The site on this WxL domain-containing protein from Actinomycetes poses a mixed chemical problem. It is built mostly of strands, where exposed backbone and small hydrophobic patches lie among acidic side chains. A binder has to cover the greasy parts without stranding a carboxylate away from water or a polar partner. Here the binder was a nanobody, and each mutant was compared with the parent sequence, meaning the best design up to that point. All structures and outcomes come from prediction, and none from a binding measurement.

The target sequence: MHETSIAHDAGSVFADLPSKDGFTWRPHALVEKWDQEQVDWVARRTGVLVPSGDLLAAHVAPYDVAEAAGNLLTTAGLNRLTSLLIGAGGQALTNTSARLGVGNSTTAAAVGQTDLQASAGSANRQFKVMDATYPQQSNGVVTAKSTFATGEANFAWQEWCLDIGTPTVADGTTVNAVMLNRKVESLGTKVSGAWALTVTITIA

The starting nanobody: DVQLVESGGGLVQPGGSLRLSCAASESIEFMLGLAWYRQGPGEQRELVAVIVIGDRKHYADSVKGRFTISRDNAKNMVYLLMSNLRPEDTAVYYCNRRTREPWGQGTQVTVSS

The predicted pose of the binder on its target:
């Protein structure tokens, strides 16, 4: 039987793509935060009971934002991307197969990780499907967005990821499929309201 | 980590204008959100204006129509143009990209009545 994991070379680090005249991979994240009163106000005004981040932003300024740059592309993520490039299978990043995940673990990022490091269960982690019209691509920038509504992901956001695929369990909201990347970053603690996570990946 | 240094505050009369500047220690070109916050005497720090992906701008209701946020990526600068200033705009103003990072010293704006 083939080994199901590959030990990372001890002398290797997450390599930056060639600089300047080469190809780069630059992920960024933005969290826009609305409290429950703002969400309720937009819901009453629009008749949409669970407003998306784009709808909220169209009506009211978030009470806070958090931005983060960089992340660690995982070995599994790299393998999925390169398999897709040559048509070797696997789900692509689409509205129905892309998810953004958040969790409360501060465990340092490592390229061999295949999942968020938060403990199982909705008290610690959640994956959320794309908002309508996402993901998008323009000029080498992939944009993904998910809105975590009232009652969702109410914990400290200490890690985030982009995930591809359909989990194999019936309620997959806390279960990864194929995690492309993981970033450890404190983005705040959600207790109510709606938080929208936007992730861009710039390839240039 | 990116350092953001505020400047441009001062004493102004009601109805006056002032432009605050925020100098970044690294390129801001790919930052998805940059914001101005303020903290008045005895008050909690509040978001005043933010510029996010796609150059979308948001303003607190109290400053909408009077304040304009902008960015100059070539100079690594974020600006807050404040017009028609009122005494309630008196505060220390801070530039930040997220509230959990260490805040700079800020820049004092005082609107004397």
């Amino acid at each position: 039987m083939h080994e199901t994991s590959i030990a990372h070379d001890a002398g290797s680090v997450f390599a930056d793509l060639p600089s300047k005249d080469g190809f780069t991979w630059r992920p960024h994240a933005l969290v826009e935060k609305w409290d429950q009163e703002q969400v309720d106000w937009v819901a009453r005004r629009t008749g949409v009971l669970v407003p998306s981040g784009d709808l909220l932003a169209a009506h009211v300024a978030p009470y806070d934002v958090a931005e983060a740059a960089g992340n660690l592309l995982t070995t599994a993520g790299l393998n999925r991307l390169t398999s897709l490039l040559i048509g070797a299978g696997g789900q692509a990043l689409t509205n129905t197969s892309a998810r953004l995940g958040v969790g409360n673990s501060t465990t340092a990022a490592a390229v061999g990780q295949t999942d968020l490091q938060a403990s199982a269960g909705s008290a610690n982690r959640q994956f959320k499907v794309m908002d309508a019209t996402y993901p998008q691509q323009s000029n080498g920038v992939v944009t993904a967005k998910s809105t975590f509504a009232t009652g969702e992901a109410n914990f400290a956001w200490q890690e985030w990821c982009l995930d591809i695929g359909t989990p194999t369990v019936a309620d997959g909201t806390t279960v990864n499929a194929v995690m492309l990347n993981r970033k450890v970053e404190s983005l705040g603690t959600k207790v109510s309201g709606a938080w929208a996570l936007t992730v861009t990946i710039t390839i240039a | 980590d990116v350092q953001l240094v505020e400047s441009g505050g001062g004493l102004v009369q009601p109805g006056g204008s002032l432009r605050l500047s925020c100098a970044a220690s690294e390129s801001i070109e790919f930052m998805l959100g940059l914001a101005w916050y303020r903290q008045g005497p005895g008050e909690q720090r509040e978001l005043v204006a933010v510029i996010v992906i796609g150059d979308r701008k948001h303003y607190a209701d109290s400053v909408k129509g009077r304040f304009t946020i902008s960015r100059d990526n070539a100079k690594n600068m974020v600006y807050l143009l404040m017009s028609n200033l009122r005494p309630e705009d008196t505060a220390v103003y801070y530039c930040n990209r997220r509230t959990r990072e260490p805040w700079g010293q800020g820049t004092q704006v005082t609107v004397s009545s």

Numbering runs sequentially along each chain and follows no antibody scheme. Mutations are always in the nanobody.

## Positions 59 and 97

Tyrosine 59 to leucine, together with arginine 97 to histidine, was predicted to diminish binding greatly, and no reliable complex emerged. Tyr59 had only grazed the target's Ala61, whereas Arg97 in CDR3 held the target's Glu67 through both a backbone hydrogen bond and a salt bridge. A shorter, mostly neutral histidine would struggle to keep that bridge, though the two mutations were not separated.

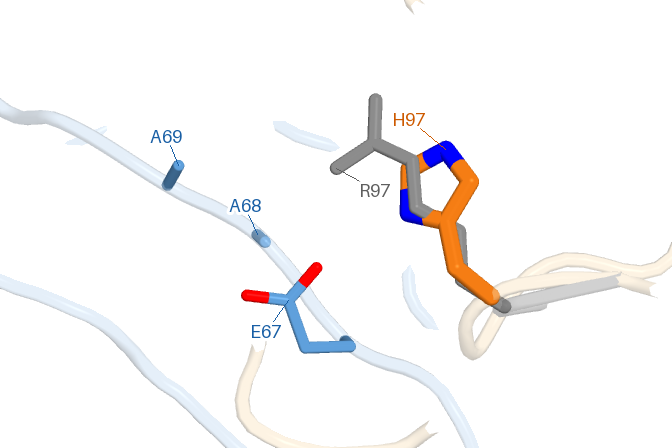
Arginine 97 to histidine, laid onto the parent's pose near Glu67, Ala68 and Ala69, with the old side chain gray, the new one orange and target residues blue. Dashes in these pictures mark polar contacts in a single prediction; the text counts only contacts that most of the models share.

## Position 99

With threonine 99 to serine, the modelled interaction became much stronger. Thr99 had packed against the target's Asp64 and hydrogen-bonded to it; serine only brushed Asp64 and Val65, while the nanobody's Arg97 gained packing against Glu67. Those contacts hardly explain so large a gain, but removing a methyl group may have let CDR3 settle more comfortably. This mutant became the parent sequence.

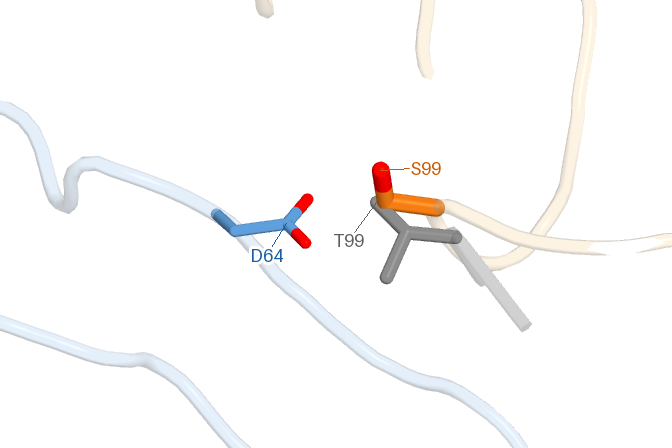
Threonine 99 to serine, beside the target's Asp64.

## Positions 31 and 98

Changing methionine 31 to alanine and arginine 98 to leucine made the nanobody far less likely to bind, by the model, which could not place it with confidence. Met31 had rested on the target's Glu67. Arg98 had lain against Ala66 and Glu185, hydrogen-bonding to the Glu67 backbone and forming a salt bridge with Glu185. Leucine can supply neither polar interaction, although the trimmed methionine may share the blame.

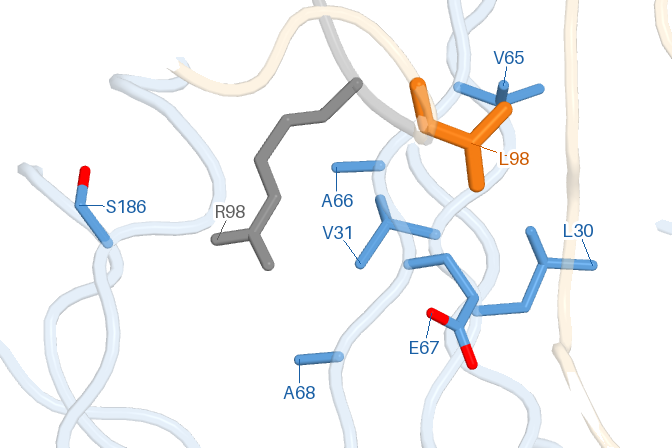
Arginine 98 to leucine, laid onto the parent's pose near the target's Val65, Ala66, Glu67 and Ser186.

## Position 56

The arginine 56 to lysine mutant was predicted to bind worse. In CDR2, Arg56 had formed a salt bridge with the target's Glu32, despite the like charge of Lys145 nearby. Lysine lost that bridge and made only glancing contact with Asp54, suggesting that charge alone could not replace arginine's reach and shape. A new hydrogen bond from Ser99 to the target's Asp64 did not compensate.

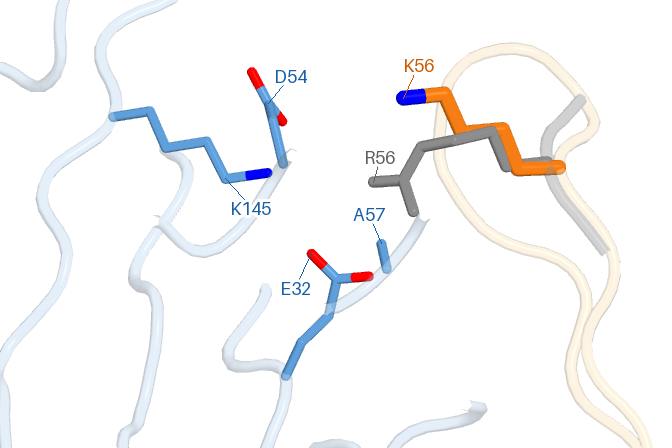
Arginine 56 to lysine, with the target's Glu32, Asp54, Ala57 and Lys145.

## Positions 32 and 52

Leucine 32 to phenylalanine, paired with valine 52 to isoleucine, sharply weakened the modelled interaction and left no dependable pose. Leu32 in CDR1 had nestled among the target's His28, Ala29, Leu30 and Thr200, with a backbone hydrogen bond to Glu67. Val52 leaned on the same Leu30. Both replacements added bulk, so crowding seems plausible, from either or both.

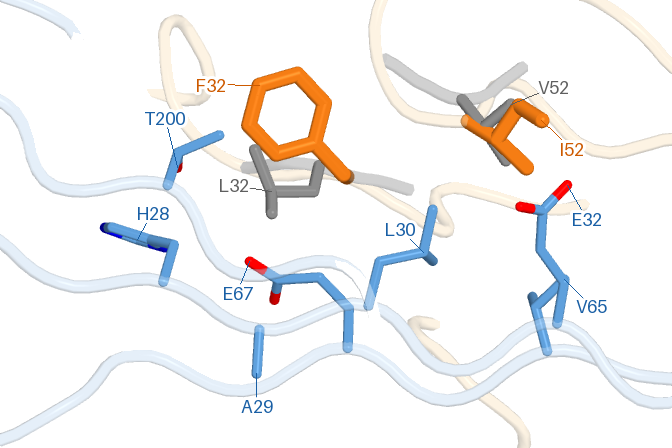
Leucine 32 to phenylalanine and valine 52 to isoleucine, laid onto the parent's pose around the target's His28, Leu30 and Thr200.

## Position 32

Leucine 32 to glutamate was predicted to bind far worse, with no convincing complex. In the leucine's place, a carboxylate would sit against the target's Ala29 and Leu30 and close to the acidic Glu67. Lost hydrophobic packing and a poorly solvated charge probably both counted against it.

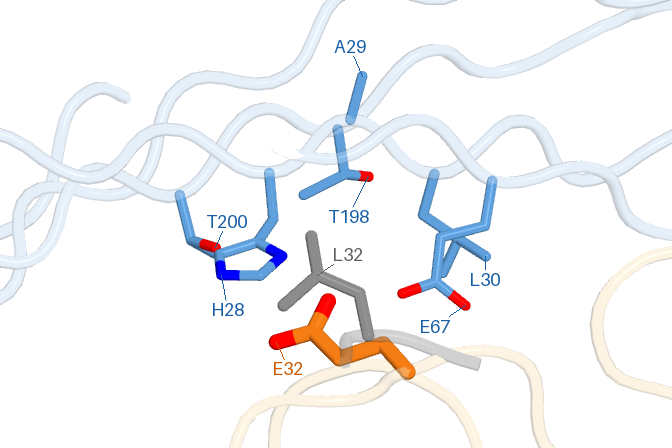
Leucine 32 to glutamate, among the target's His28, Ala29, Leu30, Glu67 and Thr200.

## Position 58

Histidine 58 to tyrosine left predicted binding essentially unchanged. The new ring kept histidine's packing on the target's Ala57, Ala61 and Pro62 and added a hydrogen bond to Glu32, while Ser99 bonded to Asp64. Exposed hydrogen bonds often do little more than replace those made with water, which may have been the case here. The parent sequence kept its histidine.

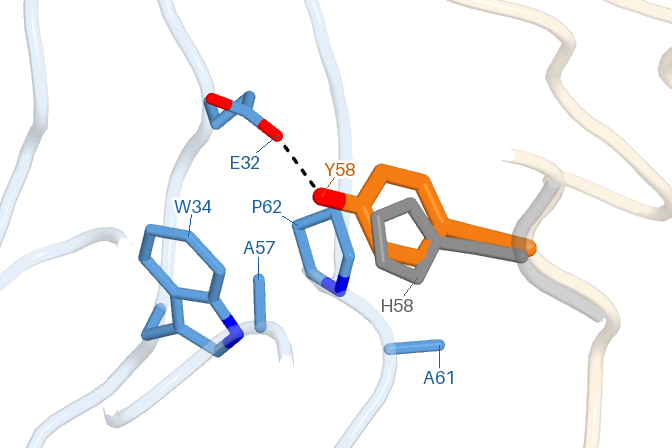
Histidine 58 to tyrosine, with the target's Glu32, Trp34, Ala57, Ala61 and Pro62.

## Position 98

Arginine 98 to tyrosine was far less likely to bind, by the model, and its position on the target was uncertain. Arginine had linked the target's Glu67 backbone to the Glu185 carboxylate, a job that a rigid, neutral ring seems poorly suited to. This time the loss could be assigned to position 98 alone.

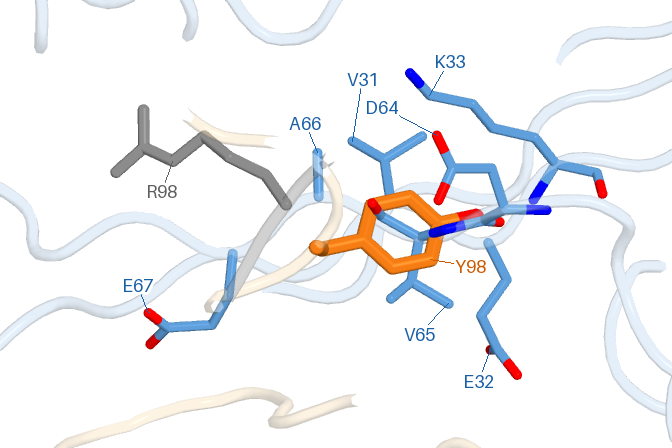
Arginine 98 to tyrosine, laid onto the parent's pose near the target's Asp64, Val65, Ala66 and Glu67.

## Position 30

The modelled interaction held about level with phenylalanine 30 to tyrosine. In this parent, Phe30 lay against the target's Arg26, His28 and Thr202 and made a backbone hydrogen bond to His28. Tyrosine did the same, its hydroxyl apparently adding nothing, and was not carried forward.

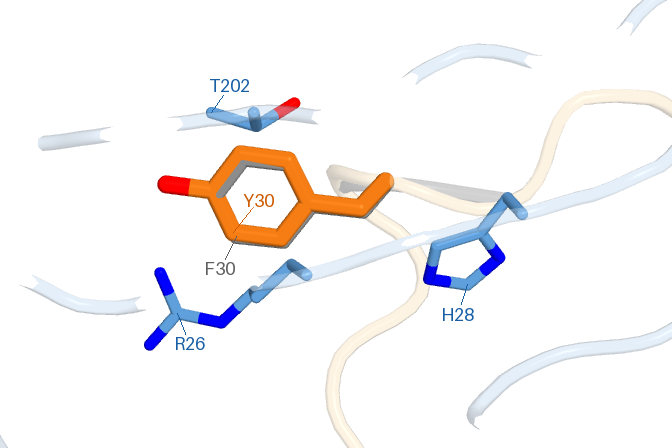
Phenylalanine 30 to tyrosine, against the target's Arg26, His28 and Thr202.

## Position 31

Methionine 31 to phenylalanine was predicted to diminish binding. Where methionine had packed on the target's Glu67, the ring only skimmed Glu67 and His28. Arg98 also lost its packing on the target's Ala66, although Ser99 gained the bond to Asp64. A flexible chain probably follows this surface better than a flat ring does.

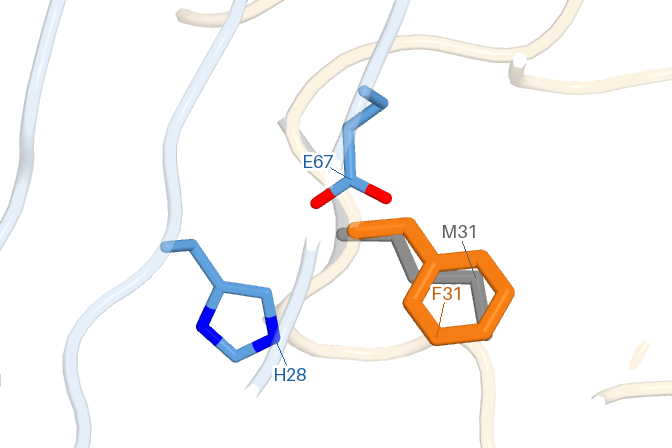
Methionine 31 to phenylalanine, near the target's His28 and Glu67.

## Position 30 again

Phenylalanine 30 to asparagine weakened the modelled interaction. Asparagine kept the backbone hydrogen bond and packing at the target's His28 but no longer covered Arg26 or Thr202. Taken with the tyrosine result, this suggested that the breadth of an aromatic ring mattered here.

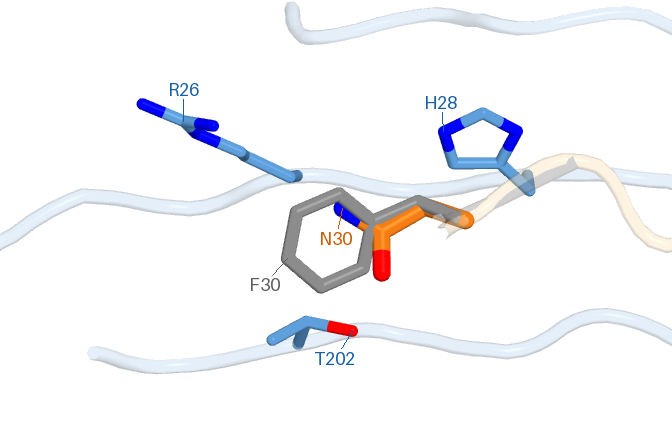
Phenylalanine 30 to asparagine, with the target's Arg26, His28 and Thr202.

## Positions 32 and 59

The mutant combining leucine 32 to proline with tyrosine 59 to isoleucine was predicted to bind much worse and had no trustworthy pose. Proline lacks an amide hydrogen and restricts the backbone, so it could have disrupted both leucine's packing and its hydrogen bond to the target's Glu67. Tyr59 had little contact to lose, but it might support the nanobody's fold and cannot be excluded.

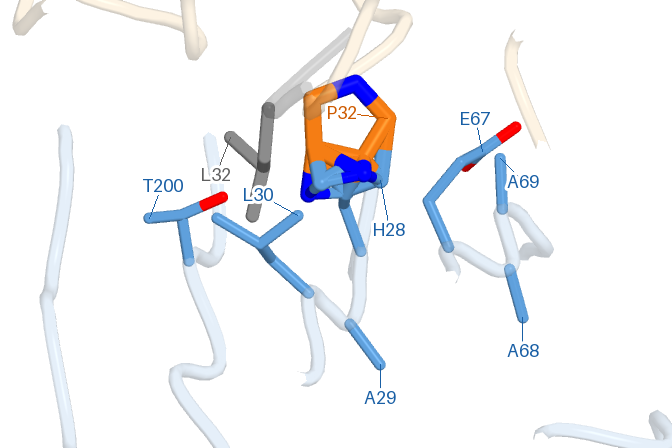
Leucine 32 to proline, near the target's His28, Leu30, Glu67 and Thr200.

## Position 100

Arginine 100 to threonine was predicted to boost binding. In this parent, Arg100 packed on the target's Ser186 and hydrogen-bonded to both its backbone and its side chain. Threonine kept the packing and the backbone bond, and Ser99 gained its bond to Asp64. That bond had also appeared in weaker mutants, so it is not a sufficient explanation; perhaps a short side chain held the target's loop at less cost in flexibility. This became the new parent sequence.

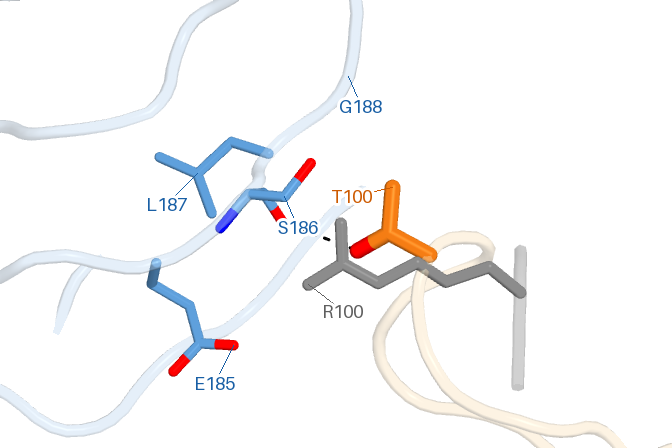
Arginine 100 to threonine, beside the target's Glu185, Ser186, Leu187 and Gly188.

## Positions 33 and 56

Glycine 33 to asparagine plus arginine 56 to glutamate made binding far less likely, by the model, with no well-defined complex. Gly33 had sat just within reach of the target's Leu30 and Glu67, where a side chain might not fit. Arg56 by now showed only its proximity to the target's Lys145. Glutamate could have suited that lysine but would also approach the acidic Glu32 and Asp54, so either mutation could have been responsible.

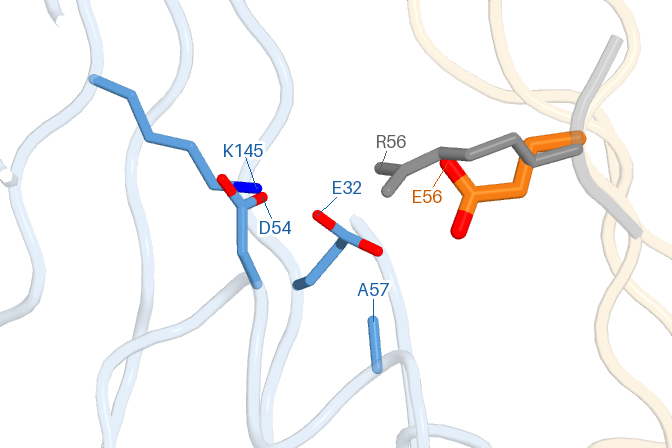
Arginine 56 to glutamate, laid onto the parent's pose near the target's Glu32, Asp54, Ala57 and Lys145.

## Positions 58 and 101

With histidine 58 to tyrosine and glutamate 101 to serine together, the nanobody was predicted to bind better. Tyr58 retained the contacts with the target's Ala57, Ala61 and Pro62, and both packed on and hydrogen-bonded to Glu32. Neither residue at 101 touched the target consistently, but removing a negative charge could help at an acidic site, and Glu101 had been near the target's Glu185 in the starting design. Tyrosine alone had been neutral in an earlier parent, and serine was never tried alone, so the credit remained shared. Both were carried forward.

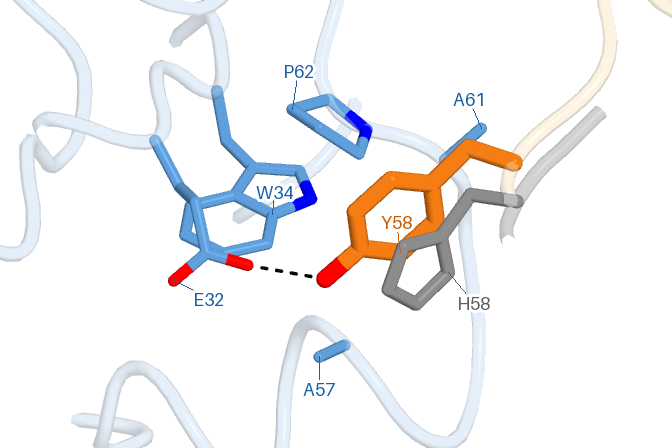
Histidine 58 to tyrosine, with the target's Glu32, Trp34, Ala57, Ala61 and Pro62.

## Position 98 again

In the updated parent, arginine 98 to tyrosine was predicted to diminish binding severely. The ring packed on the target's Ala66 and Leu187 and hydrogen-bonded to Glu185, but the salt bridge and the bond to the Glu67 backbone were gone. Thr100 also lost its bond to the backbone of the target's Ser186. A neutral hydrogen bond appeared to be a poor substitute for arginine's network.

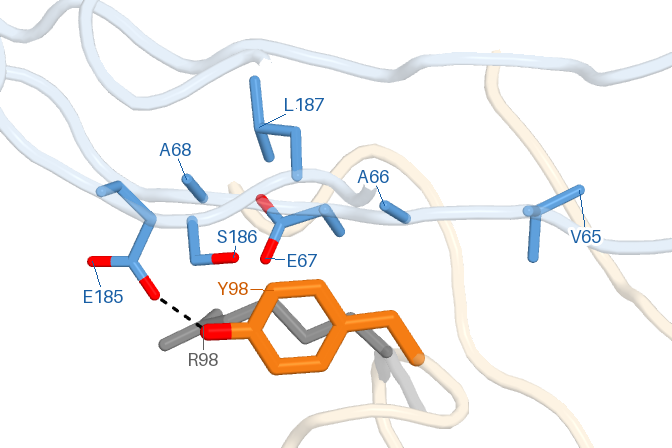
Arginine 98 to tyrosine, among the target's Ala66, Glu67, Glu185, Ser186 and Leu187.

## Position 99 again

Serine 99 to isoleucine gave a weaker modelled interaction. Serine's hydrogen bond to the target's Asp64 gave way to a faint nonpolar contact. Threonine had also fared worse than serine despite making that bond, so the position probably favored a small, unbranched side chain as well as a polar one.

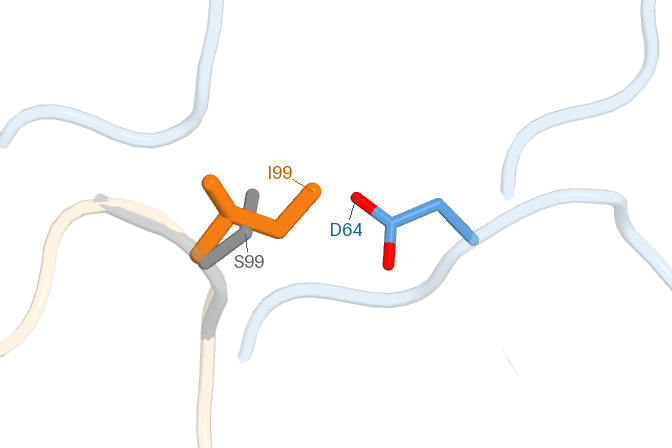
Serine 99 to isoleucine, beside the target's Asp64.

## The overall best design

The best design carried histidine 58 to tyrosine, threonine 99 to serine, arginine 100 to threonine and glutamate 101 to serine. It was predicted to bind far better than the starting nanobody, with a confidently modelled interface.

Its sequence: DVQLVESGGGLVQPGGSLRLSCAASESIEFMLGLAWYRQGPGEQRELVAVIVIGDRKYYADSVKGRFTISRDNAKNMVYLLMSNLRPEDTAVYYCNRRSTSPWGQGTQVTVSS

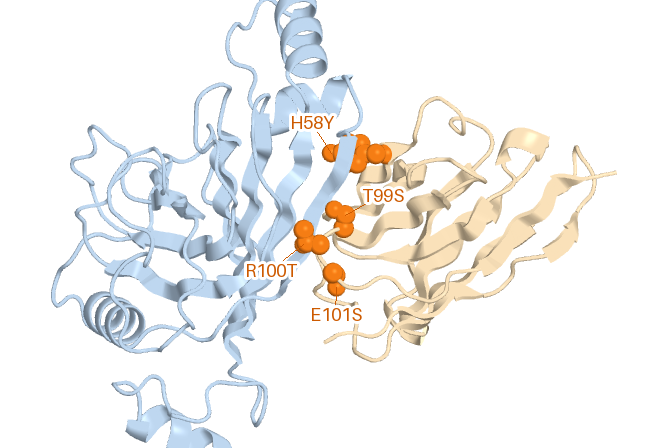
The whole final complex, with the target pale blue, the nanobody pale orange and side chains that differ from the start as orange spheres.

## What this target wants

In CDR1, the predictions favor an aromatic ring at 30 over the target's Arg26, His28 and Thr202, methionine at 31 against Glu67, and leucine at 32 on the patch around Leu30. In CDR3, they favor arginine at 98, spanning the target's Glu67 backbone and Glu185, then serine at 99 beside Asp64 and threonine at 100 against Ser186. Arg97, paired with the target's Glu67, also looks worth keeping, though it was never changed alone.

In CDR2, arginine is preferred to lysine at 56, and tyrosine at 58 is favored in combination with serine at 101. The nanobody's Tyr37 on the target's Asp64, Val50 on Val65 and Val52 on Leu30 complete the interface, but were not tested individually.

The predictions argue against an acidic residue at 32, a small polar one at 30, phenylalanine at 31, branching at 99 and loss of the arginine at 98. Less certainly, because they came only in pairs, they also discourage extra bulk or proline at 32 and a side chain at 33.